# Single-Residue Mutations in a Minibinder Against a BRCT Domain-Containing Protein

The target is a BRCT domain-containing protein from Hirschia, and the binder is a 91-residue minibinder.

Target sequence: MTYTPDPWLILSKKSDLAADDISQMSSEDAWEAIAQLRDLTNENHDPAVRRLRMCFVGFSPELKEKLGDEAFALGFLVDNGLTKKLDFMVCGPTAPASKIRAAEKFGVEILMEFEFKEFQETGELPIRE

Starting binder sequence: SEDERRLREAITEEDVERVIRIMEENAGDVSKAASLVLREVEKMARKVGVSPKLAARSYWRRIRPKVKDAEMMLIAMQVMQEVINRIEASQ

The two are predicted to dock like this:
């Protein structure tokens, strides 16, 4: 079994396709539908609308790749590490304190792993109160 | 959500400070800190009548802005993630 993101789940959360239509798709068809969904957003072409940027810190290489692919499929630009341009840094169990300090200095929002998982399931990022 | 509002009203500053103190006093033992914090989270969840996971999130939203030290922030994040993991494992 591959560790790639589940494209059928992504479609069920991000598209208006019926569950029956999604269940009939091959993996290849499902990924093509996601690609078409991304093309319709125009976010990469419109300088007035930018995509949010995210990185993953403190995860195993395999999990980092999986989470990054999932974030990319959800519409985020995924950087390999912390930069000043990020909107979010998602922290795993081995995130170093130096990255926490840098993210706060840059004004990058720090998310816990469970907060990203909730976004995958609900489509809504957590709102601080 | 209405449950989030009820939790915000029920969780006092004293409740928040007690959880922060638990994390500070047990910074060297994340597993122990998580057990003690989970107990507080479950008690609040029963008091309000909401899921423990939602109560844990409400506590985190209140705790995060009060933690200024990066090493303590990392500890707080580790403890809260473990609390969430244990809640999810019990479902």
């Amino acid at each position: 079994m591959t560790y790639t993101p589940d494209p059928w789940l992504i479609l069920s959360k991000k598209s208006d396709l019926a569950a029956d239509d999604i269940s009939q798709m091959s993996s290849e068809d499902a990924w093509e539908a996601i690609a078409q969904l991304r093309d319709l957003t125009n976010e990469n072409h419109d300088p007035a609308v930018r995509r949010l940027r995210m990185c993953f810190v403190g995860f195993s290489p395999e999990l980092k790749e999986k989470l990054g692919d999932e974030a990319f499929a959800l519409g985020f630009l995924v950087d390999n590490g912390l930069t000043k341009k990020l909107d979010f840094m998602v922290c795993g169990p081995t995130a170093p304190a130096s990255k926490i300090r840098a993210a706060e200095k840059f004004g990058v929002e720090i998310l816990m792993e469970f907060e990203f998982k909730e976004f995958q399931e609900t489509g809504e990022l957590p709102i601080r109160e | 959500s209405e449950d989030e509002r009820r939790l915000r009203e029920a969780i006092t500053e004293e409740d928040v400070e007690r959880v922060i103190r638990i994390m500070e006093e047990n910074a060297g033992d994340v597993s122990k800190a998580a057990s003690l914090v989970l107990r507080e989270v479950e008690k609040m969840a029963r008091k309000v009548g909401v899921s423990p996971k939602l109560a844990a999130r409400s506590y985190w939203r209140r705790i995060r802005p009060k933690v200024k030290d990066a090493e303590m922030m990392l500890i707080a994040m580790q403890v809260m993630q473990e609390v969430i993991n244990r809640i999810e494992a019990s479902q």

All structures and binding outcomes below are computed, the outcomes by scoring modelled interfaces; none is measured.

1. The first mutation is R64A, in helix 4 of the binder. The parent is the starting design, where R64 makes only slight contact with the target's I110. Grafting R64A onto the parent is predicted to loosen its grip on the target. A64 is left with a marginal contact to the target's R128. Alanine removes both the length and the positive charge of arginine, but the contacts are so slight before and after that they do not explain the loss. The parent stays the starting design.

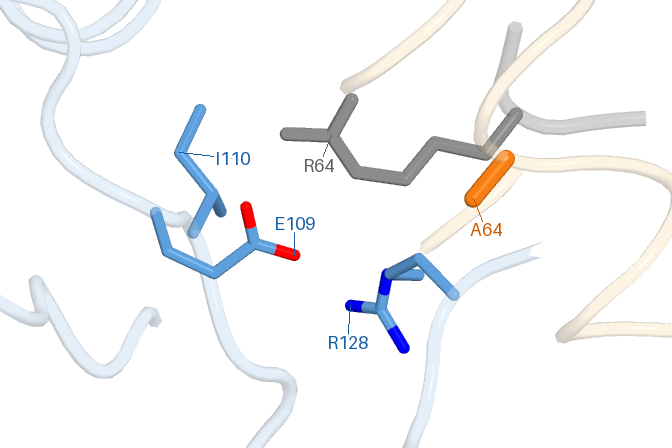
Close-up of R64A, with the old side chain in gray, the new one in orange and the target's E109, I110 and R128 in blue. The close-ups each come from a single predicted structure, whose polar contacts are dashed; the discussion ignores those that don't recur across predictions.

2. M77L changes a residue in helix 5 of the binder. In the parent, M77 lies against the target's C91, I110 and M112, a nonpolar patch on its strands. Predicted binding with M77L holds. L77 keeps all three contacts and adds the target's I100, while the modelled pose shifts. Binder residues W60, R64 and A70 gain contacts with the target's E115, E109 and E104 respectively, but A70 and M73 lose I100, and L74 loses A95. Leucine is also nonpolar and similar in size, which probably accounts for the even result. The parent is unchanged.

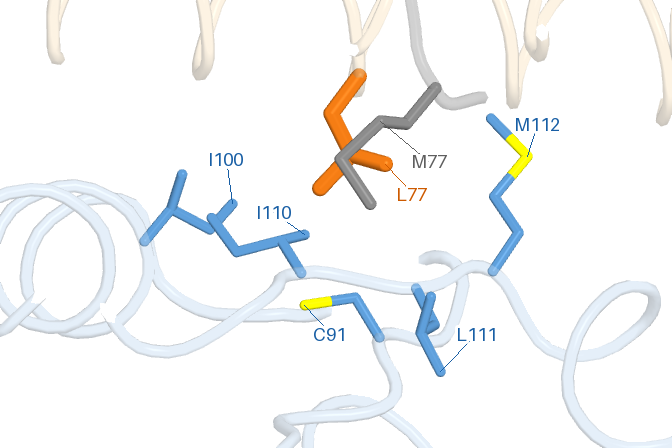
Close-up of M77L, with the target's C91, I100, I110, L111 and M112.

3. L74F enlarges a side chain in helix 5 of the binder. The parent's L74 rests on the target's A95, a small loop residue. There is reason to expect, from the modelling, that L74F makes binding to the target much weaker. F74 has no reliably modelled position, so its contacts cannot be read. A likely reason is size: the phenylalanine ring may be too bulky for the space beside A95. The parent remains the starting design.

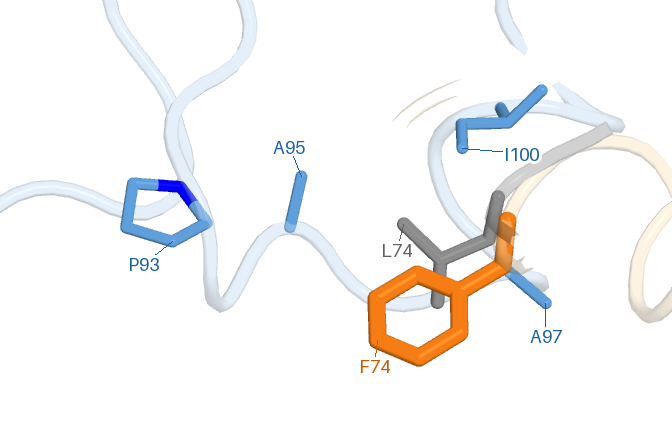
Close-up of L74F, with the target's P93, A95, A97 and I100.

4. L74P places a proline at the same helix 5 position, where the parent's leucine touches the target's A95. As computed, L74P in the binder weakens binding to the target. P74 contacts the target's A97 and I100 instead of A95, and the neighboring binder residue A70 loses its contact with I100. Proline fits poorly inside a helix, because its backbone cannot make the usual helical hydrogen bond, and this may outweigh the new contacts. The parent does not change.

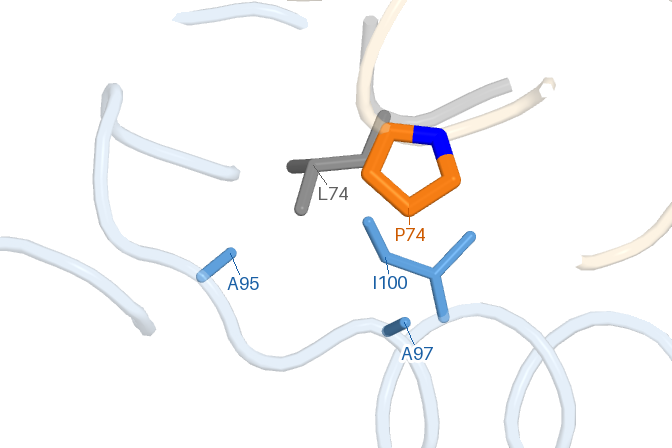
Close-up of L74P, with the target's A95, A97 and I100.

5. L74W tests the largest natural side chain at position 74, again in place of a leucine that sits on the target's A95. By the model's reckoning, the L74W variant is a much weaker binder than the parent. As with phenylalanine, the new side chain is not placed with confidence, and no contacts can be assigned to it. Both large aromatic residues are costly here, which is consistent with a lack of room. The starting design is still the parent.

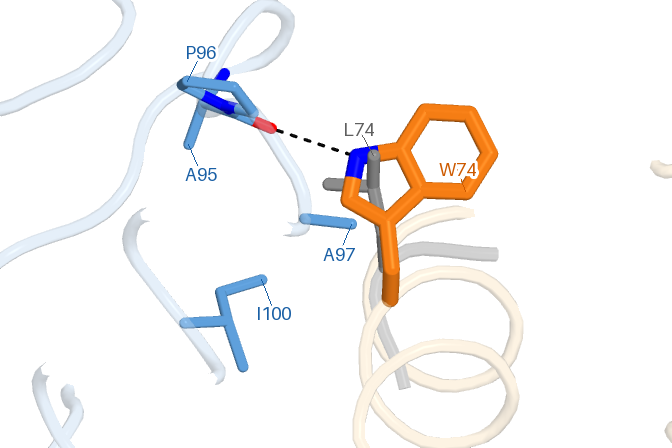
Close-up of L74W, with the target's A95, P96, A97 and I100.

6. W60F swaps one aromatic residue for another in helix 4 of the binder. In the parent, W60 covers the target's M112. Grafting W60F onto the parent is predicted to loosen its grip on the target. The model does not settle on a position for F60. Phenylalanine keeps the aromatic character but is smaller than tryptophan, so it may cover less of the nonpolar surface around M112. The parent is retained.

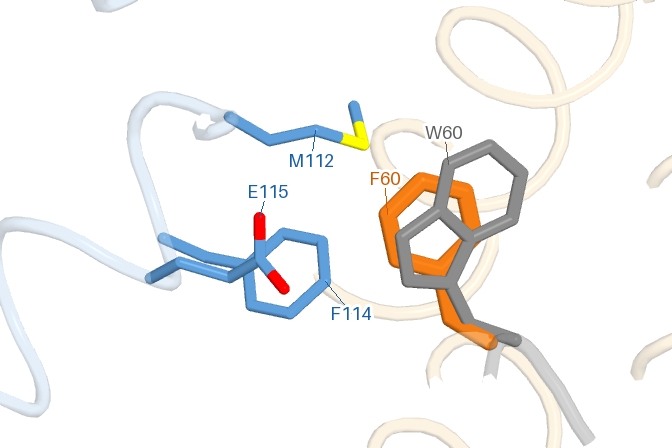
Close-up of W60F, with the target's M112, F114 and E115.

7. M80I alters a helix 5 residue of the binder that, like W60, contacts the target's M112. Predicted binding with M80I holds. I80 stays against M112 and also reaches the target's F114. Both the old and the new side chain are nonpolar and of moderate size, so the site probably accepts either, and the extra contact with F114 brings no visible benefit. The parent is still the starting design.

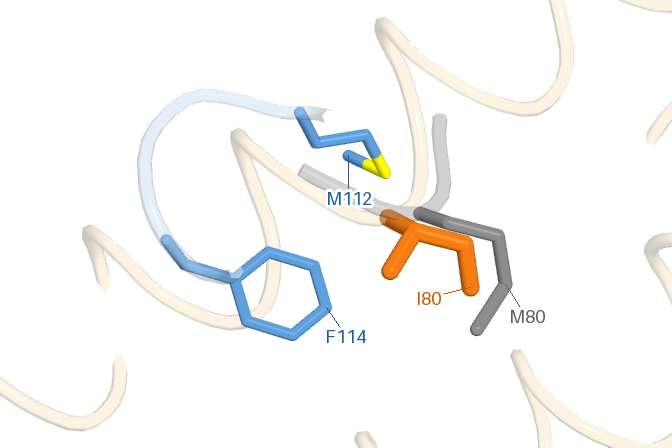
Close-up of M80I, with the target's M112 and F114.

8. M77Y returns to position 77 in helix 5 of the binder, where methionine touches the target's C91, I110 and M112. There is reason to expect, on the computed interface, that M77Y makes binding to the target weaker. Y77 has no dependable placement in the model. Leucine is tolerated here, and tyrosine differs from it in being larger and in carrying a polar hydroxyl, either of which may suit this nonpolar patch badly. The parent is unchanged.

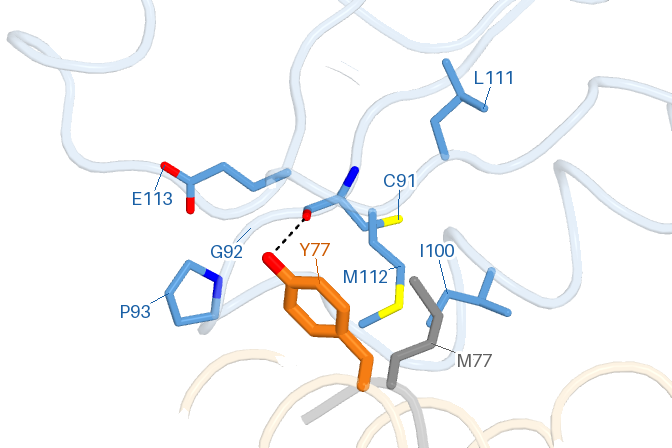
Close-up of M77Y, with the target's C91, G92, P93, I100, L111, M112 and E113.

9. E71F replaces an acidic residue in helix 5 of the binder. In the parent, E71 lies against the target's A97 and forms a salt bridge with the target's R101. As modelled, E71F in the binder greatly weakens binding to the target. The position of F71 is uncertain. Phenylalanine has no charge with which to pair with R101, and it is bulkier than glutamate, so the mutation may lose an attraction and introduce crowding together. The starting design continues as the parent.

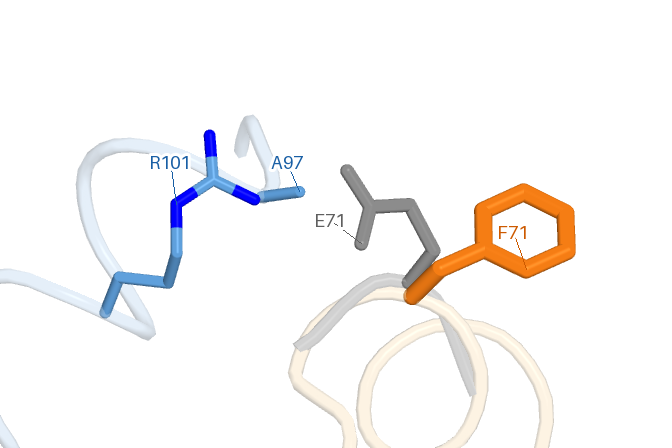
Close-up of E71F, with the target's A97 and R101.

10. R61L removes a positive charge from helix 4 of the binder. In the parent, R61 only grazes the target's P126, R128 and E129, near the end of its chain. By the model's reckoning, the R61L variant is as good a binder as the parent. L61 holds no lasting contact with the target. Elsewhere, the binder's R64 pairs with the target's E115, and the binder's E88 with the target's K117. The original contacts are weak, so there is probably little to lose. The parent stays as it is.

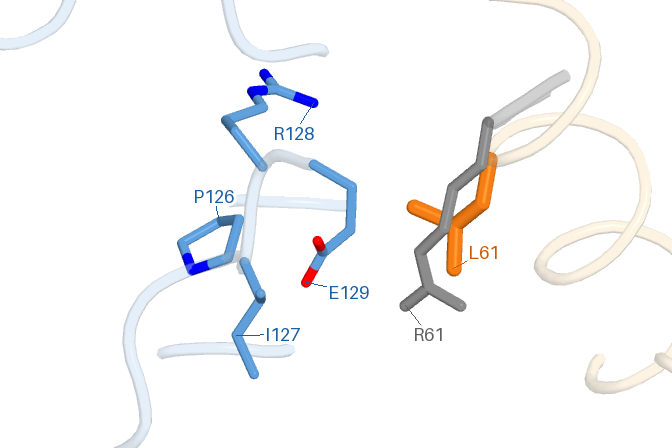
Close-up of R61L, with the target's P126, I127, R128 and E129.

11. L74A shortens the helix 5 side chain that, in the parent, rests on the target's A95. Grafting L74A onto the parent is predicted to improve its grip on the target. A74 itself has only light contact with the target's A95 and I100. Around it, the binder's R64 gains a salt bridge with the target's E109 and a hydrogen bond to the backbone of I110, and the binder's M77 reaches I100. A smaller side chain may let the two surfaces settle closer. L74A is carried forward, and the parent is now the starting design with this mutation.

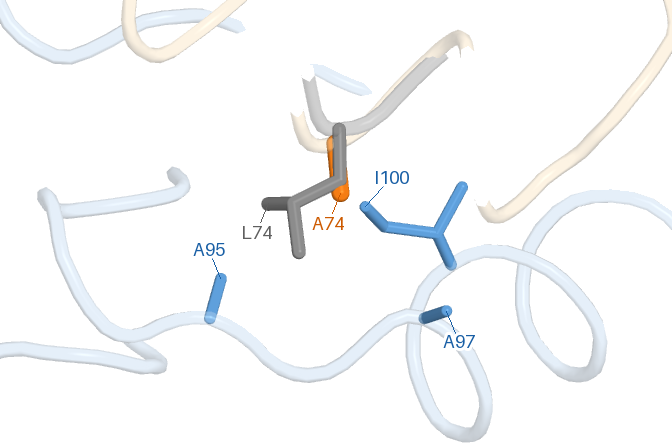
Close-up of L74A, with the target's A95, A97 and I100.

12. A70E puts a longer, charged side chain into helix 5 of the binder. In the parent, A70 touches the target's A97, I100 and R101. Predicted binding with A70E worsens sharply. No trustworthy position emerges for E70. Alanine is small and nonpolar, as are its surroundings at A97, so a bulky, negatively charged glutamate probably fits poorly, even with the positive R101 nearby. The parent keeps L74A alone.

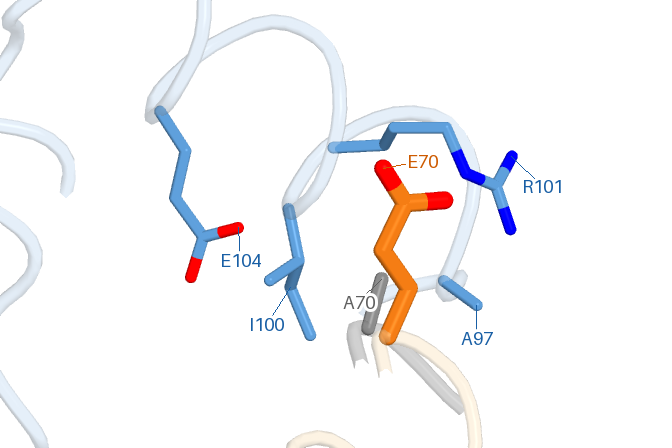
Close-up of A70E, with the variant laid onto the earlier design's pose and the target's A97, I100, R101 and E104.

13. R61Q revisits position 61 in helix 4 of the binder. In the current parent, R61 has no stable contact with the target. There is reason to expect, from the predicted complex, that R61Q makes binding to the target stronger. Q61 forms hydrogen bonds with the target's E115 and R128, while the binder's R64 loses its hydrogen bond to the backbone of I110. Glutamine is neutral and polar, so it can bond with an acidic and a basic residue alike, which leucine cannot do. The parent now carries L74A/R61Q.

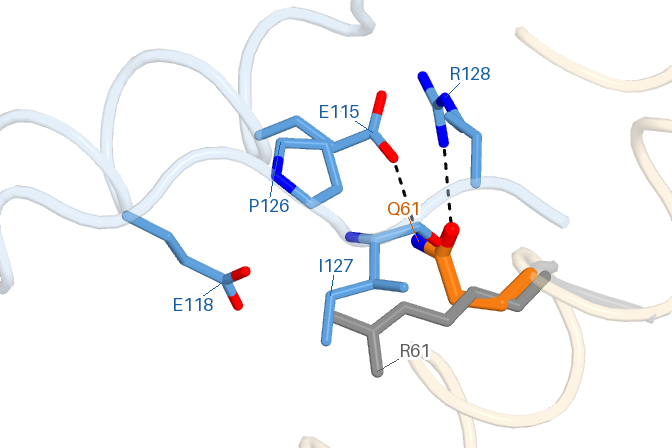
Close-up of R61Q, with the target's E115, E118, P126, I127 and R128.

14. R8K exchanges one positively charged residue for another in helix 1 of the binder. The parent's R8 has no settled contact with the target. As computed, R8K in the binder leaves binding to the target as is. K8 makes no steady contact either. With the charge conserved and neither side chain engaged, there is little reason for a change. The parent remains L74A/R61Q.

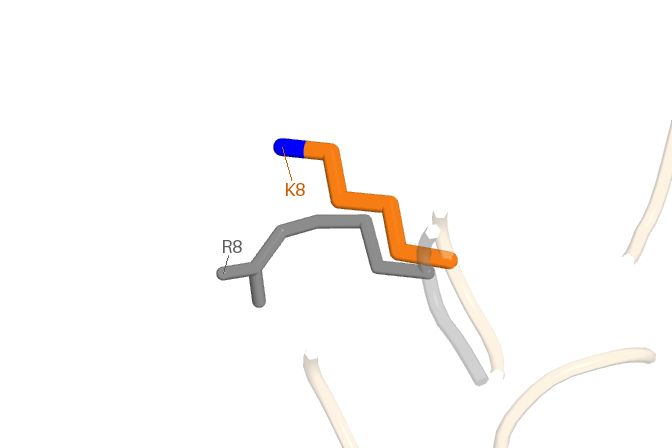
Close-up of R8K, with no target residue close enough to be drawn.

15. R64K keeps the positive charge at position 64 in helix 4 of the binder. In the parent, R64 forms a salt bridge with the target's E109 and lies along the target's R128, despite the like charges. By the model's reckoning, the R64K variant is a weaker binder than the parent. Yet K64 pairs with both E109 and E115 on the target and hydrogen-bonds to the backbone of I110, and the binder's W60 gains contact with E115. These contacts do not explain the loss; they show only that conserving the charge is not enough. The parent is still L74A/R61Q.

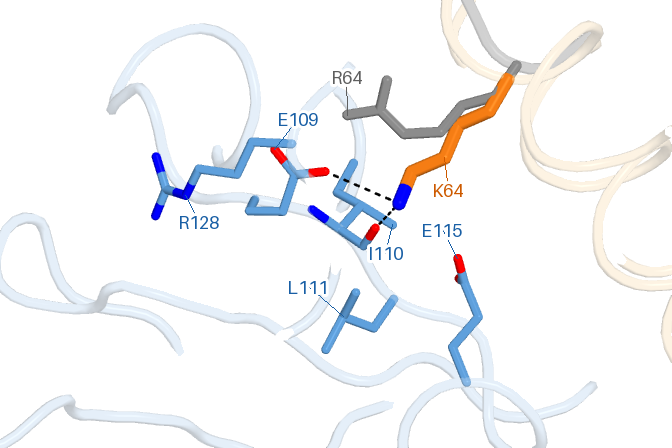
Close-up of R64K, with the target's E109, I110, L111, E115 and R128.

16. K53Y introduces an aromatic residue in helix 4 of the binder. In the parent, K53 has no more than a passing contact with the target's E118. Grafting K53Y onto the parent is predicted to improve its grip on the target. Y53 lies against the target's F114 and E118 and forms a hydrogen bond with E118. Tyrosine suits this mixed site because its ring can cover the nonpolar F114 while its hydroxyl bonds with the acid, a likely reason for the gain. The parent becomes L74A/R61Q/K53Y.

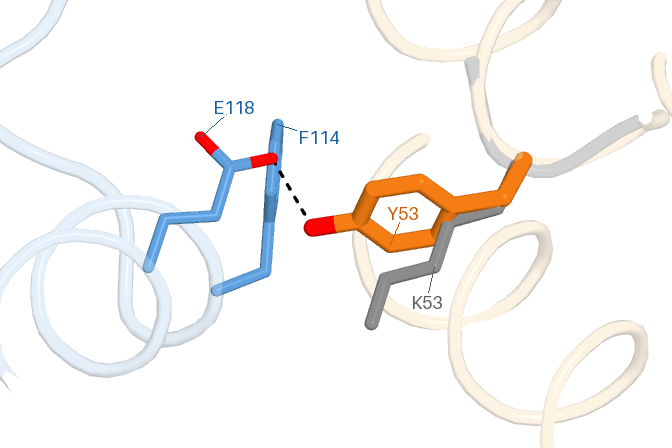
Close-up of K53Y, with the target's F114 and E118.

17. Q78Y enlarges a helix 5 residue of the binder. In the parent, the side chain of Q78 hydrogen-bonds to the backbone of the target's P93. Predicted binding with Q78Y worsens. Y78 bonds to the backbone of the target's A95 instead, and the binder's A70 and M77 both lose their contacts with the target's I100. One hydrogen bond thus replaces another, but the larger tyrosine may push neighboring residues away from the surface. The parent keeps its three mutations.

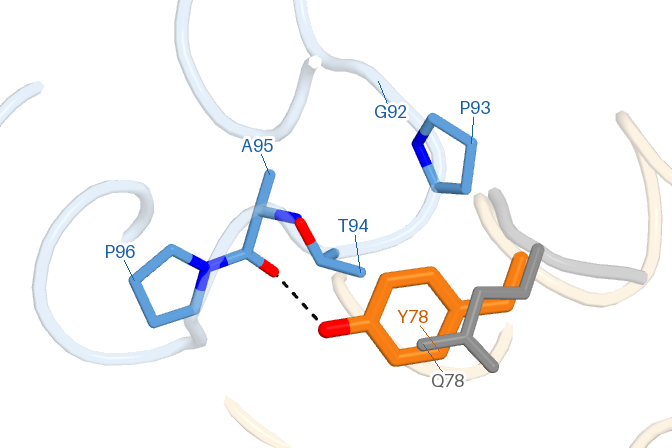
Close-up of Q78Y, with the target's G92, P93, T94, A95 and P96.

18. R8K is tried again in helix 1 of the binder, now on a parent in which R8 forms a salt bridge with the target's E129. There is reason to expect, from the model, that R8K makes binding to the target neither stronger nor weaker. K8 has no steady contact with the target, so the salt bridge is lost at no visible cost. It probably contributes little to the predicted affinity. The parent is not replaced.

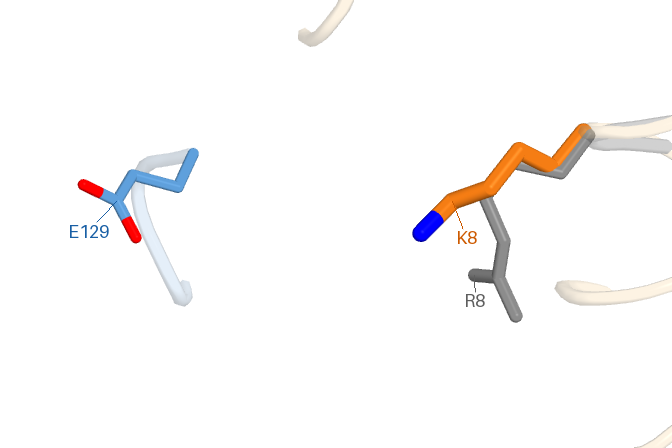
Close-up of R8K, with the target's E129.

The best design overall is therefore the starting design with L74A/R61Q/K53Y, predicted to bind far more strongly than the start.

Final binder sequence: SEDERRLREAITEEDVERVIRIMEENAGDVSKAASLVLREVEKMARKVGVSPYLAARSYWQRIRPKVKDAEMMAIAMQVMQEVINRIEASQ

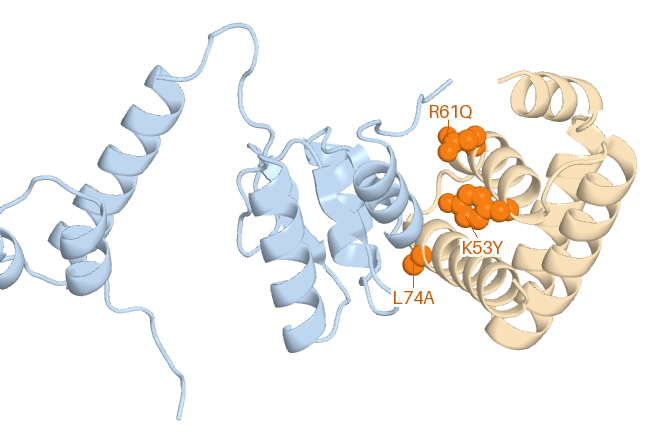
The whole final complex, with the target in pale blue, the binder in pale orange and the side chains that differ from the start as orange spheres.

What this target wants from a binder, according to the predictions, is two helices with distinct duties. Helix 5 carries the close, mostly nonpolar contact. Position 77 favors a flexible or branched nonpolar side chain against the target's C91, I110 and M112, and position 80 accepts methionine or isoleucine near M112. Positions 70 and 74 favor alanine beside A95, A97 and I100; glutamate at 70, and proline or a large aromatic residue at 74, are best avoided. Glutamate at 71 and glutamine at 78 are each preferred to the one bulky aromatic replacement tried.

Helix 4 favors larger and more polar side chains. Tryptophan at 60 is preferred to phenylalanine over M112, and tyrosine at 53 serves both F114 and E118. Glutamine at 61 offers hydrogen bonds to the target's charged residues, where leucine offers none. Arginine at 64 is favored over both alanine and lysine, though the contacts do not show why. Position 8, in helix 1, appears indifferent to the choice between arginine and lysine.

Binder residues R57, M73, Q81 and I84 also touch the target in the final model, but no mutation tests them, so their importance remains open. The broader lesson is that a new contact does not guarantee a predicted gain: size, charge and the effect on neighboring residues need to be weighed together.